Q: The target is peptidyl-prolyl cis-trans isomerase-like 3: MSVTLHTDVGDIKIEVFCERTPKTCENFLALCASNYYNGCVFHRNIKGFMVQTGDPTGTGRGGSSIWGKKFEDEYSEYLKHNVRGVVSMANNGPNTNGSQFFITYGKQPHLDMKYTVFGKVIDGLETLDELEKLPVNEKTYRPLNDVHIKDITIHANPFAQ

The starting minibinder is: DMEESARRMLEDLRRQAEESKKRGEDITLADLLRRTIAAFKRYLPGSPIVKFLIREFEKELRQ

A model of the two together, with the target as the first chain:
């Protein structure tokens, strides 16, 4: 399965790894299907590191899973923060996954076995380039002009349109 | 808590329907519920939480 994030600066197509991260993908796909992420901002954007989103409050402190509670990490030795465009769950320590996720701008091995990798950007790397260039607040890393996920399209096949 | 999740999601969909009305669009709460149920059935048919949410949304459609 894949999804396309339709953002203010272009599309990002993400393949989700349902077999190795079944609970994380169940959560993510259900939140996508229910329009939970519609209108979310990219609230934290750190050049050379990652861009974070998935908080409907836009504060960086909000968001909830499809179950209404935090859920467990799903690590795999086959899924690492090893390239640009890795998609991973944000958290506040072990087993605190909610709704927030991030996309890496490059290799970040210090995140391995601390954050659940559940997807990879398979199209729209130009959109990541545009996000990375955006001016941000120097202290909070929030983009000076809000950038939104407008809506999300779910695809049954990673290469389907 | 599944009931909390259903209440939160219904509140969110009601908010989206209200925003659609403010924009002069024809997207109602019933439209959003039907669309979400269809997506859940198509992409997440085996999910217990999703099955619960579908039942709660169908109750809301019946009013």

A: All structures and binding effects described here are computed predictions rather than measurements.

Q: In the binder's first helix, R8 hydrogen-bonds to the backbone of the target's S65. What does R8I do?

A: Predicted binding is much stronger, and this candidate becomes the reference. I8 rests against the target's S64, while the binder's M9 and D12 gain contact with target Y36, and its R35 forms a salt bridge with target D151. A compact hydrophobic side chain probably seats this helix better than a flexible, charged one.

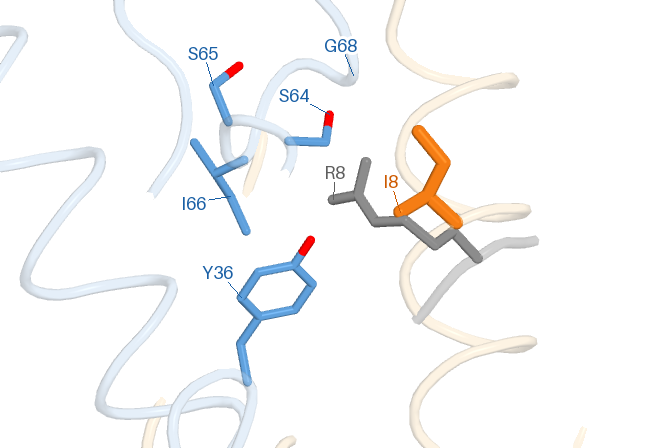
R8I is shown near target Y36, S64 and S65, with the old side chain gray, the new one orange and target residues blue. The close-ups each come from a single predicted structure, whose polar contacts are dashed; some don't hold up in repeat predictions, and the text doesn't count them.

Q: With I8 lying against the target's S64, what happens with I8Q?

A: Predicted binding is weaker, so isoleucine stays. Glutamine finds no lasting partner, and the binder's M9 and D12 lose target Y36. A polar amide seems a poor substitute for the hydrocarbon contact.

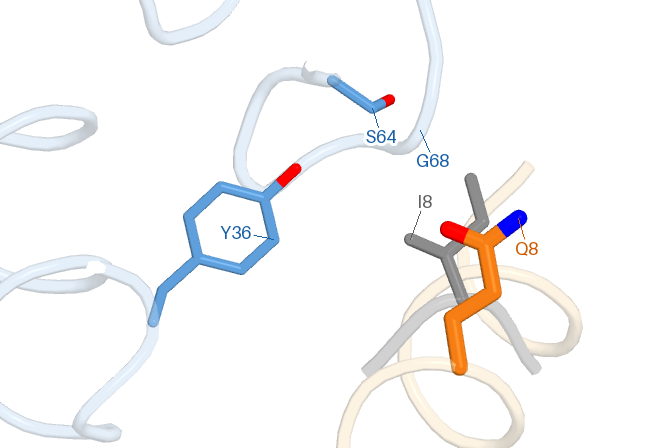
I8Q is shown with target Y36, S64 and G68.

Q: I49, in the binder's third helix, touches the target's I66 and W67. How does I49L fare?

A: It is predicted to bind far more weakly, and no reliable bound arrangement emerges. Leucine is just as large and similarly hydrophobic but branches farther from the backbone, so shape may matter here, though there are no dependable contacts to confirm it.

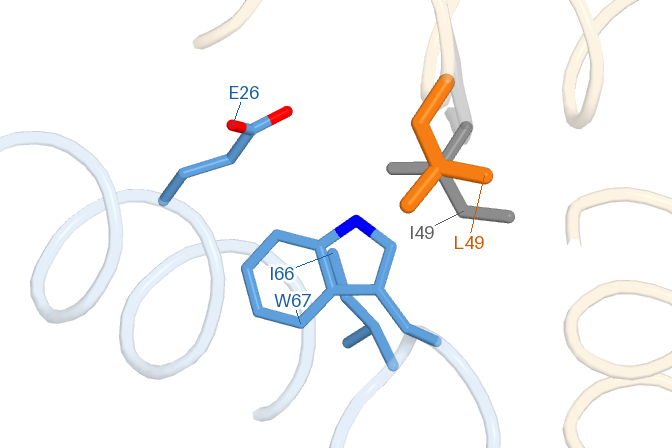
I49L is shown with target E26, I66 and W67.

Q: The binder's loop residue L44 sits against target L29 and A30. What about L44F?

A: Predicted binding is much weaker. Phenylalanine touches the same two residues, so the contacts don't explain the loss. The rigid ring may simply fit less comfortably.

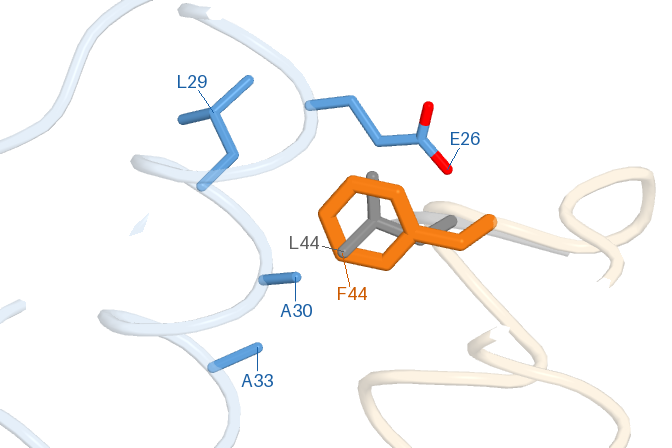
L44F is shown with target E26, L29, A30 and A33.

Q: In the binder's second helix, A39 contacts the target's A33. What follows from A39V?

A: The candidate is far weaker in predicted binding. Valine still meets A33, but the salt bridge from binder R35 to target D151 disappears. Branching next to the backbone is awkward in a helix, and here it may add bulk without reaching a new partner.

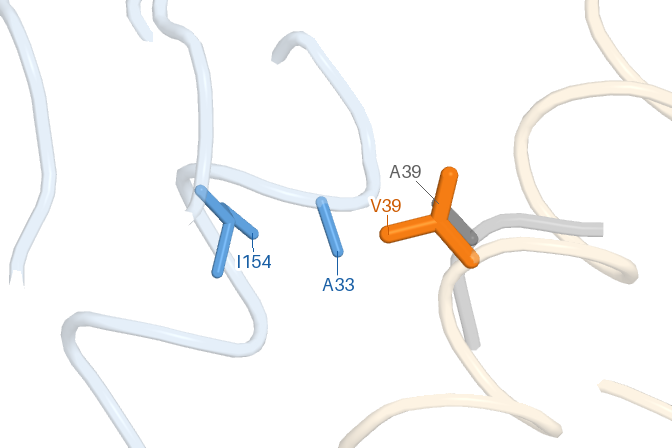
A39V is shown with target A33 and I154.

Q: E4, in the binder's first helix, only grazes the target's G68. Does E4I make a difference?

A: Predicted binding is essentially unchanged, and the reference keeps glutamate. Isoleucine also just brushes G68, suggesting that the position is too peripheral for a hydrophobic side chain to contribute.

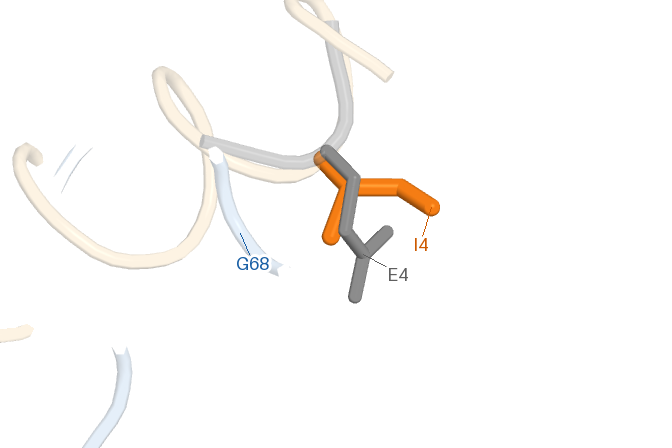
E4I is shown with target G68.

Q: The binder's S5 hydrogen-bonds to the backbone of target I66 and touches W67. What is the effect of S5W?

A: Binding is predicted to be weaker. Tryptophan keeps the hydrogen bond and spreads across the target's Y36, S64, I66 and G68, but the binder's D1, I8 and M9 lose their respective contacts with target W67, S64 and Y36. The large ring apparently gains its contacts at its neighbors' expense.

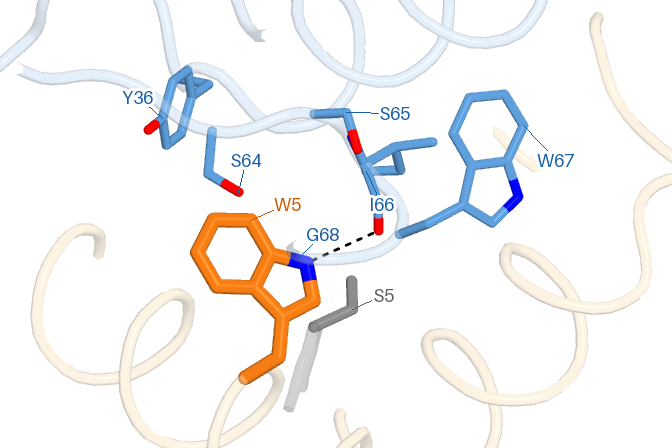
S5W is shown with target Y36, S64, I66, W67 and G68.

Q: At the binder's N-terminus, D1 makes a backbone-to-backbone hydrogen bond with target W67. And D1W?

A: This gives weaker predicted binding. The ring leans on the target's W67 and K69, but the hydrogen bond is gone. Surface contact at a mobile chain end may not repay that loss.

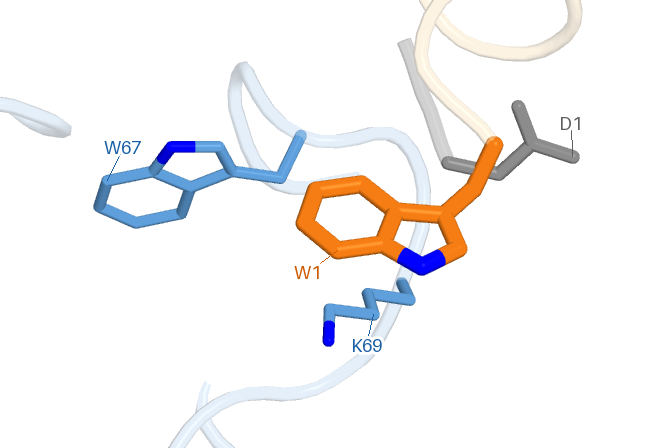
D1W is shown with target W67 and K69.

Q: Back at the binder's I8, which touches target S64, how does I8E compare?

A: Predicted binding is far weaker. Glutamate hardly reaches S64, the binder's M9 and D12 let go of target Y36, and its R35 loses target D151. A charged group is probably unwelcome where nonpolar contact helps position the helix.

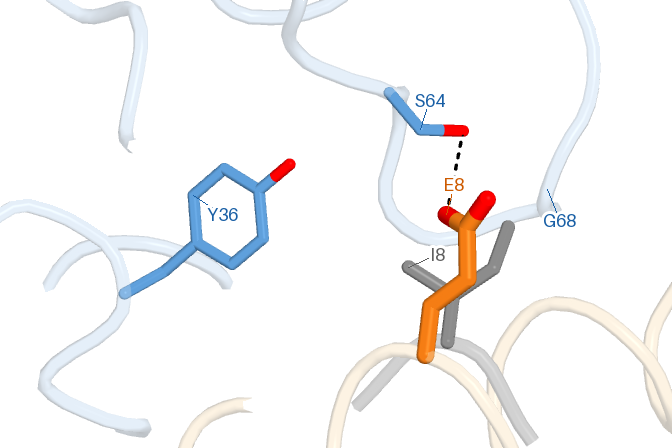
I8E is shown with target Y36, S64 and G68.

Q: T36, in the binder's second helix, lies against the target's S34. What does T36Y bring?

A: Much weaker predicted binding, with no trustworthy placement of the binder on the target. A plausible inference is that the two chains approach too closely here to admit an aromatic ring.

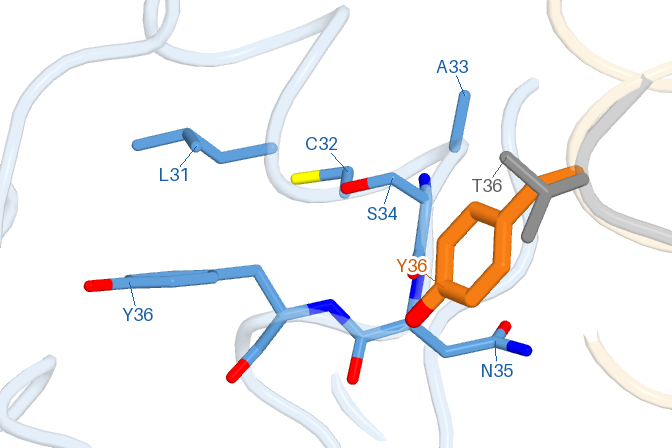
T36Y is overlaid on the reference's pose, beside target A33, S34, N35 and Y36.

Q: How about I8T, again replacing the isoleucine that meets target S64?

A: The prediction is far weaker binding. Threonine makes no consistent contact, and the links to target Y36 and D151 vanish as they do with glutamate. It branches like isoleucine but is shorter and polar. Together with arginine, glutamine and glutamate, this suggests that the position needs hydrophobic bulk, and branching alone is insufficient.

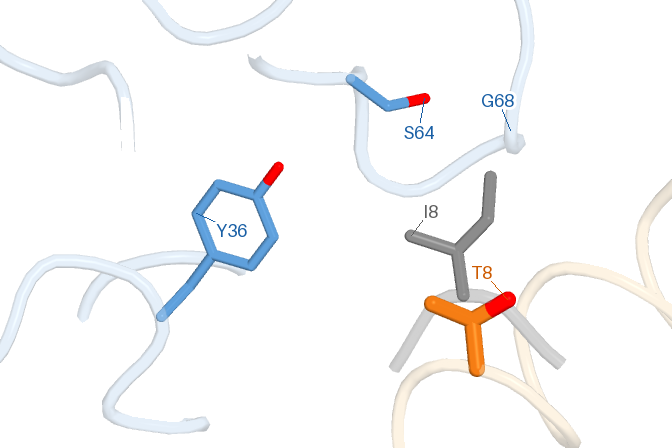
I8T is shown with target Y36, S64 and G68.

Q: R15, in the binder's first helix, makes only glancing contact with target P56. What comes of R15M?

A: Predicted binding stays about level, so arginine is retained. Methionine has no stable contact with the target, and the position probably contributes little with either residue.

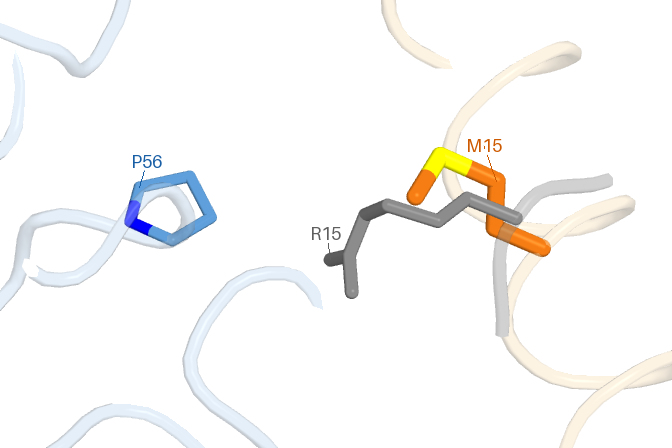
R15M is shown with target P56.

Q: Returning to the binder's I49, beside target I66 and W67, what does I49K do?

A: Predicted binding becomes much weaker, and the complex cannot be modelled with confidence. Lysine would bring a charge to a hydrophobic patch. Since leucine also fares badly, the site seems to need both isoleucine's nonpolar character and its shape.

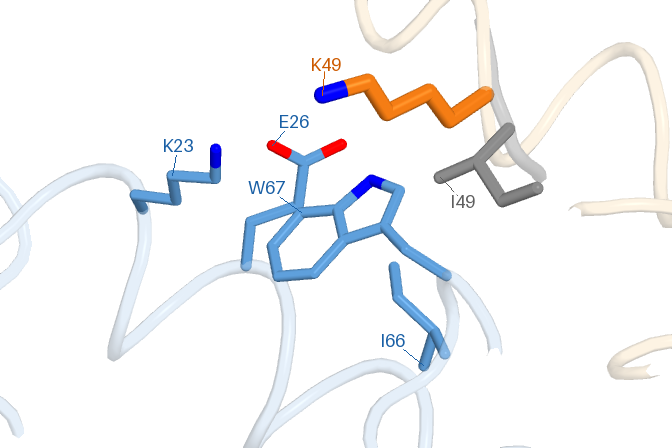
I49K is shown with target K23, E26, I66 and W67.

Q: The binder's A39 touches only target A33. What happens with A39R?

A: Binding is predicted to be far stronger, making this the new reference, with I8 carried along. Arginine keeps the A33 contact and hydrogen-bonds to the target's N35 and to the backbones of A33 and I152. Unlike valine, it has a slender stem and a tip rich in hydrogen-bond donors, which likely let it bridge a target helix and strand.

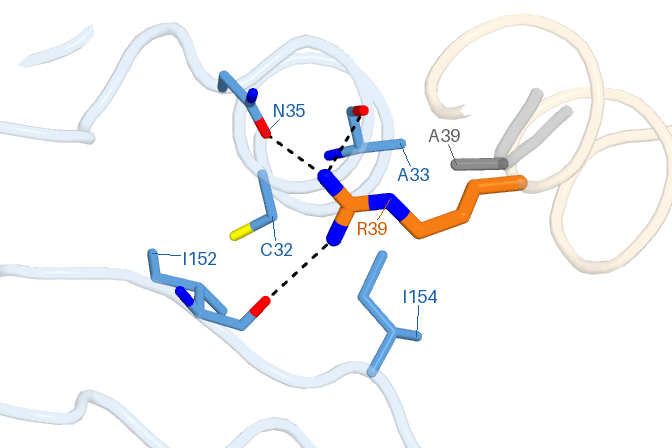
A39R is shown with target C32, A33, N35, I152 and I154.

Q: In that reference, the binder's T36 still rests against target S34. What about T36S?

A: Predicted binding is stronger, and S36 joins I8 and R39 in the reference. Serine trades the S34 contact for a hydrogen bond to the backbone of target A33. Removing a methyl group probably lets the hydroxyl settle into a tight space, consistent with tyrosine's poor showing.

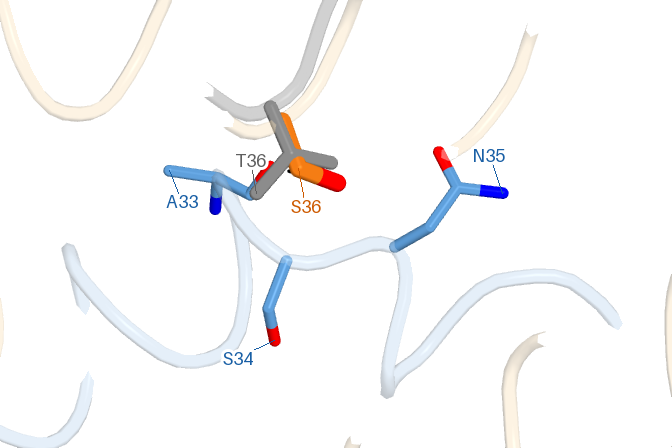
T36S is shown with target A33, S34 and N35.

Q: L53, in the binder's third helix, contacts the target's I66. How does L53Y turn out?

A: It comes out weaker in predicted binding. Tyrosine still touches I66 and adds a hydrogen bond to its backbone, but the binder's S5 loses its own bond to that backbone and its contact with target W67, while I8 leaves target S64. The larger side chain may displace the first helix.

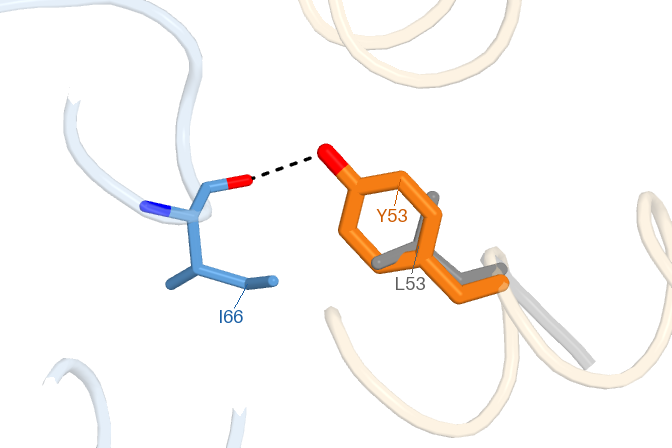
L53Y is shown with target I66.

Q: F40, in the binder's second helix, covers target A30, A33 and S34. What is the result of F40R?

A: Predicted binding is much weaker. Arginine hydrogen-bonds to S34 but gives up the ring's close fit over all three residues, and the binder's R39 loses its bond to the backbone of target A33. This alanine-rich surface seems to call for a broad nonpolar face.

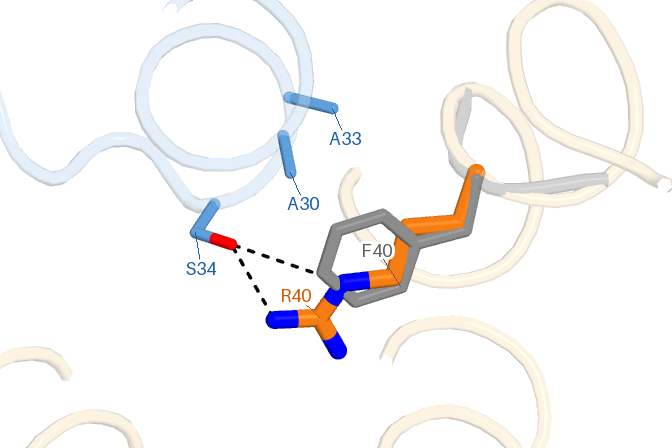
F40R is shown with target A30, A33 and S34.

Q: The binder's R39 now touches target A33 and hydrogen-bonds to N35 and the backbones of C32, A33 and I152. What does R39N do?

A: The candidate is predicted to bind more weakly, so arginine stays. Asparagine touches the target's A33 and I154 but makes none of those hydrogen bonds. Being polar is apparently not enough: like alanine and valine, it lacks arginine's reach.

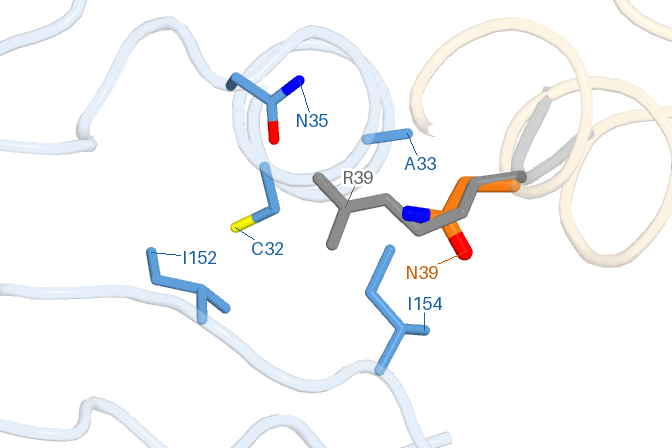
R39N is shown with target C32, A33, N35, I152 and I154.

Q: Which design is best overall?

A: The one carrying R8I, A39R and T36S, which has a confidently modelled interface and much stronger predicted binding than the start.

Its sequence is: DMEESARIMLEDLRRQAEESKKRGEDITLADLLRRSIARFKRYLPGSPIVKFLIREFEKELRQ

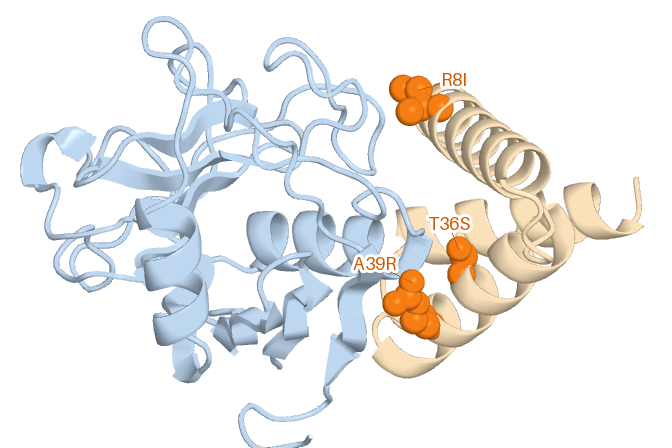
The whole final complex is shown with the target pale blue, the binder pale orange and the side chains that differ from the start as orange spheres.

Q: What does this target want from a binder?

A: The predictions favor well-fitted hydrophobic side chains: isoleucine at binder position 8 against target S64, F40 and L44 over the target helix around A30, and I49 and L53 against target I66. They also favor hydrogen bonds to the target's backbone, from D1, from small serines at 5 and 36, and from a long arginine at 39. The binder's M9, D12, Q16, R35, Y43 and S47 add modelled contacts, though no candidate changes them, while positions 4 and 15 appear tolerant.

The predictions disfavor polar or charged replacements at binder positions 8, 40 and 49, short side chains at 39, and large aromatic rings at 1, 5, 36, 44 and 53. Even a subtle change of shape is costly at 49, and a new contact offers little if it dislodges its neighbors.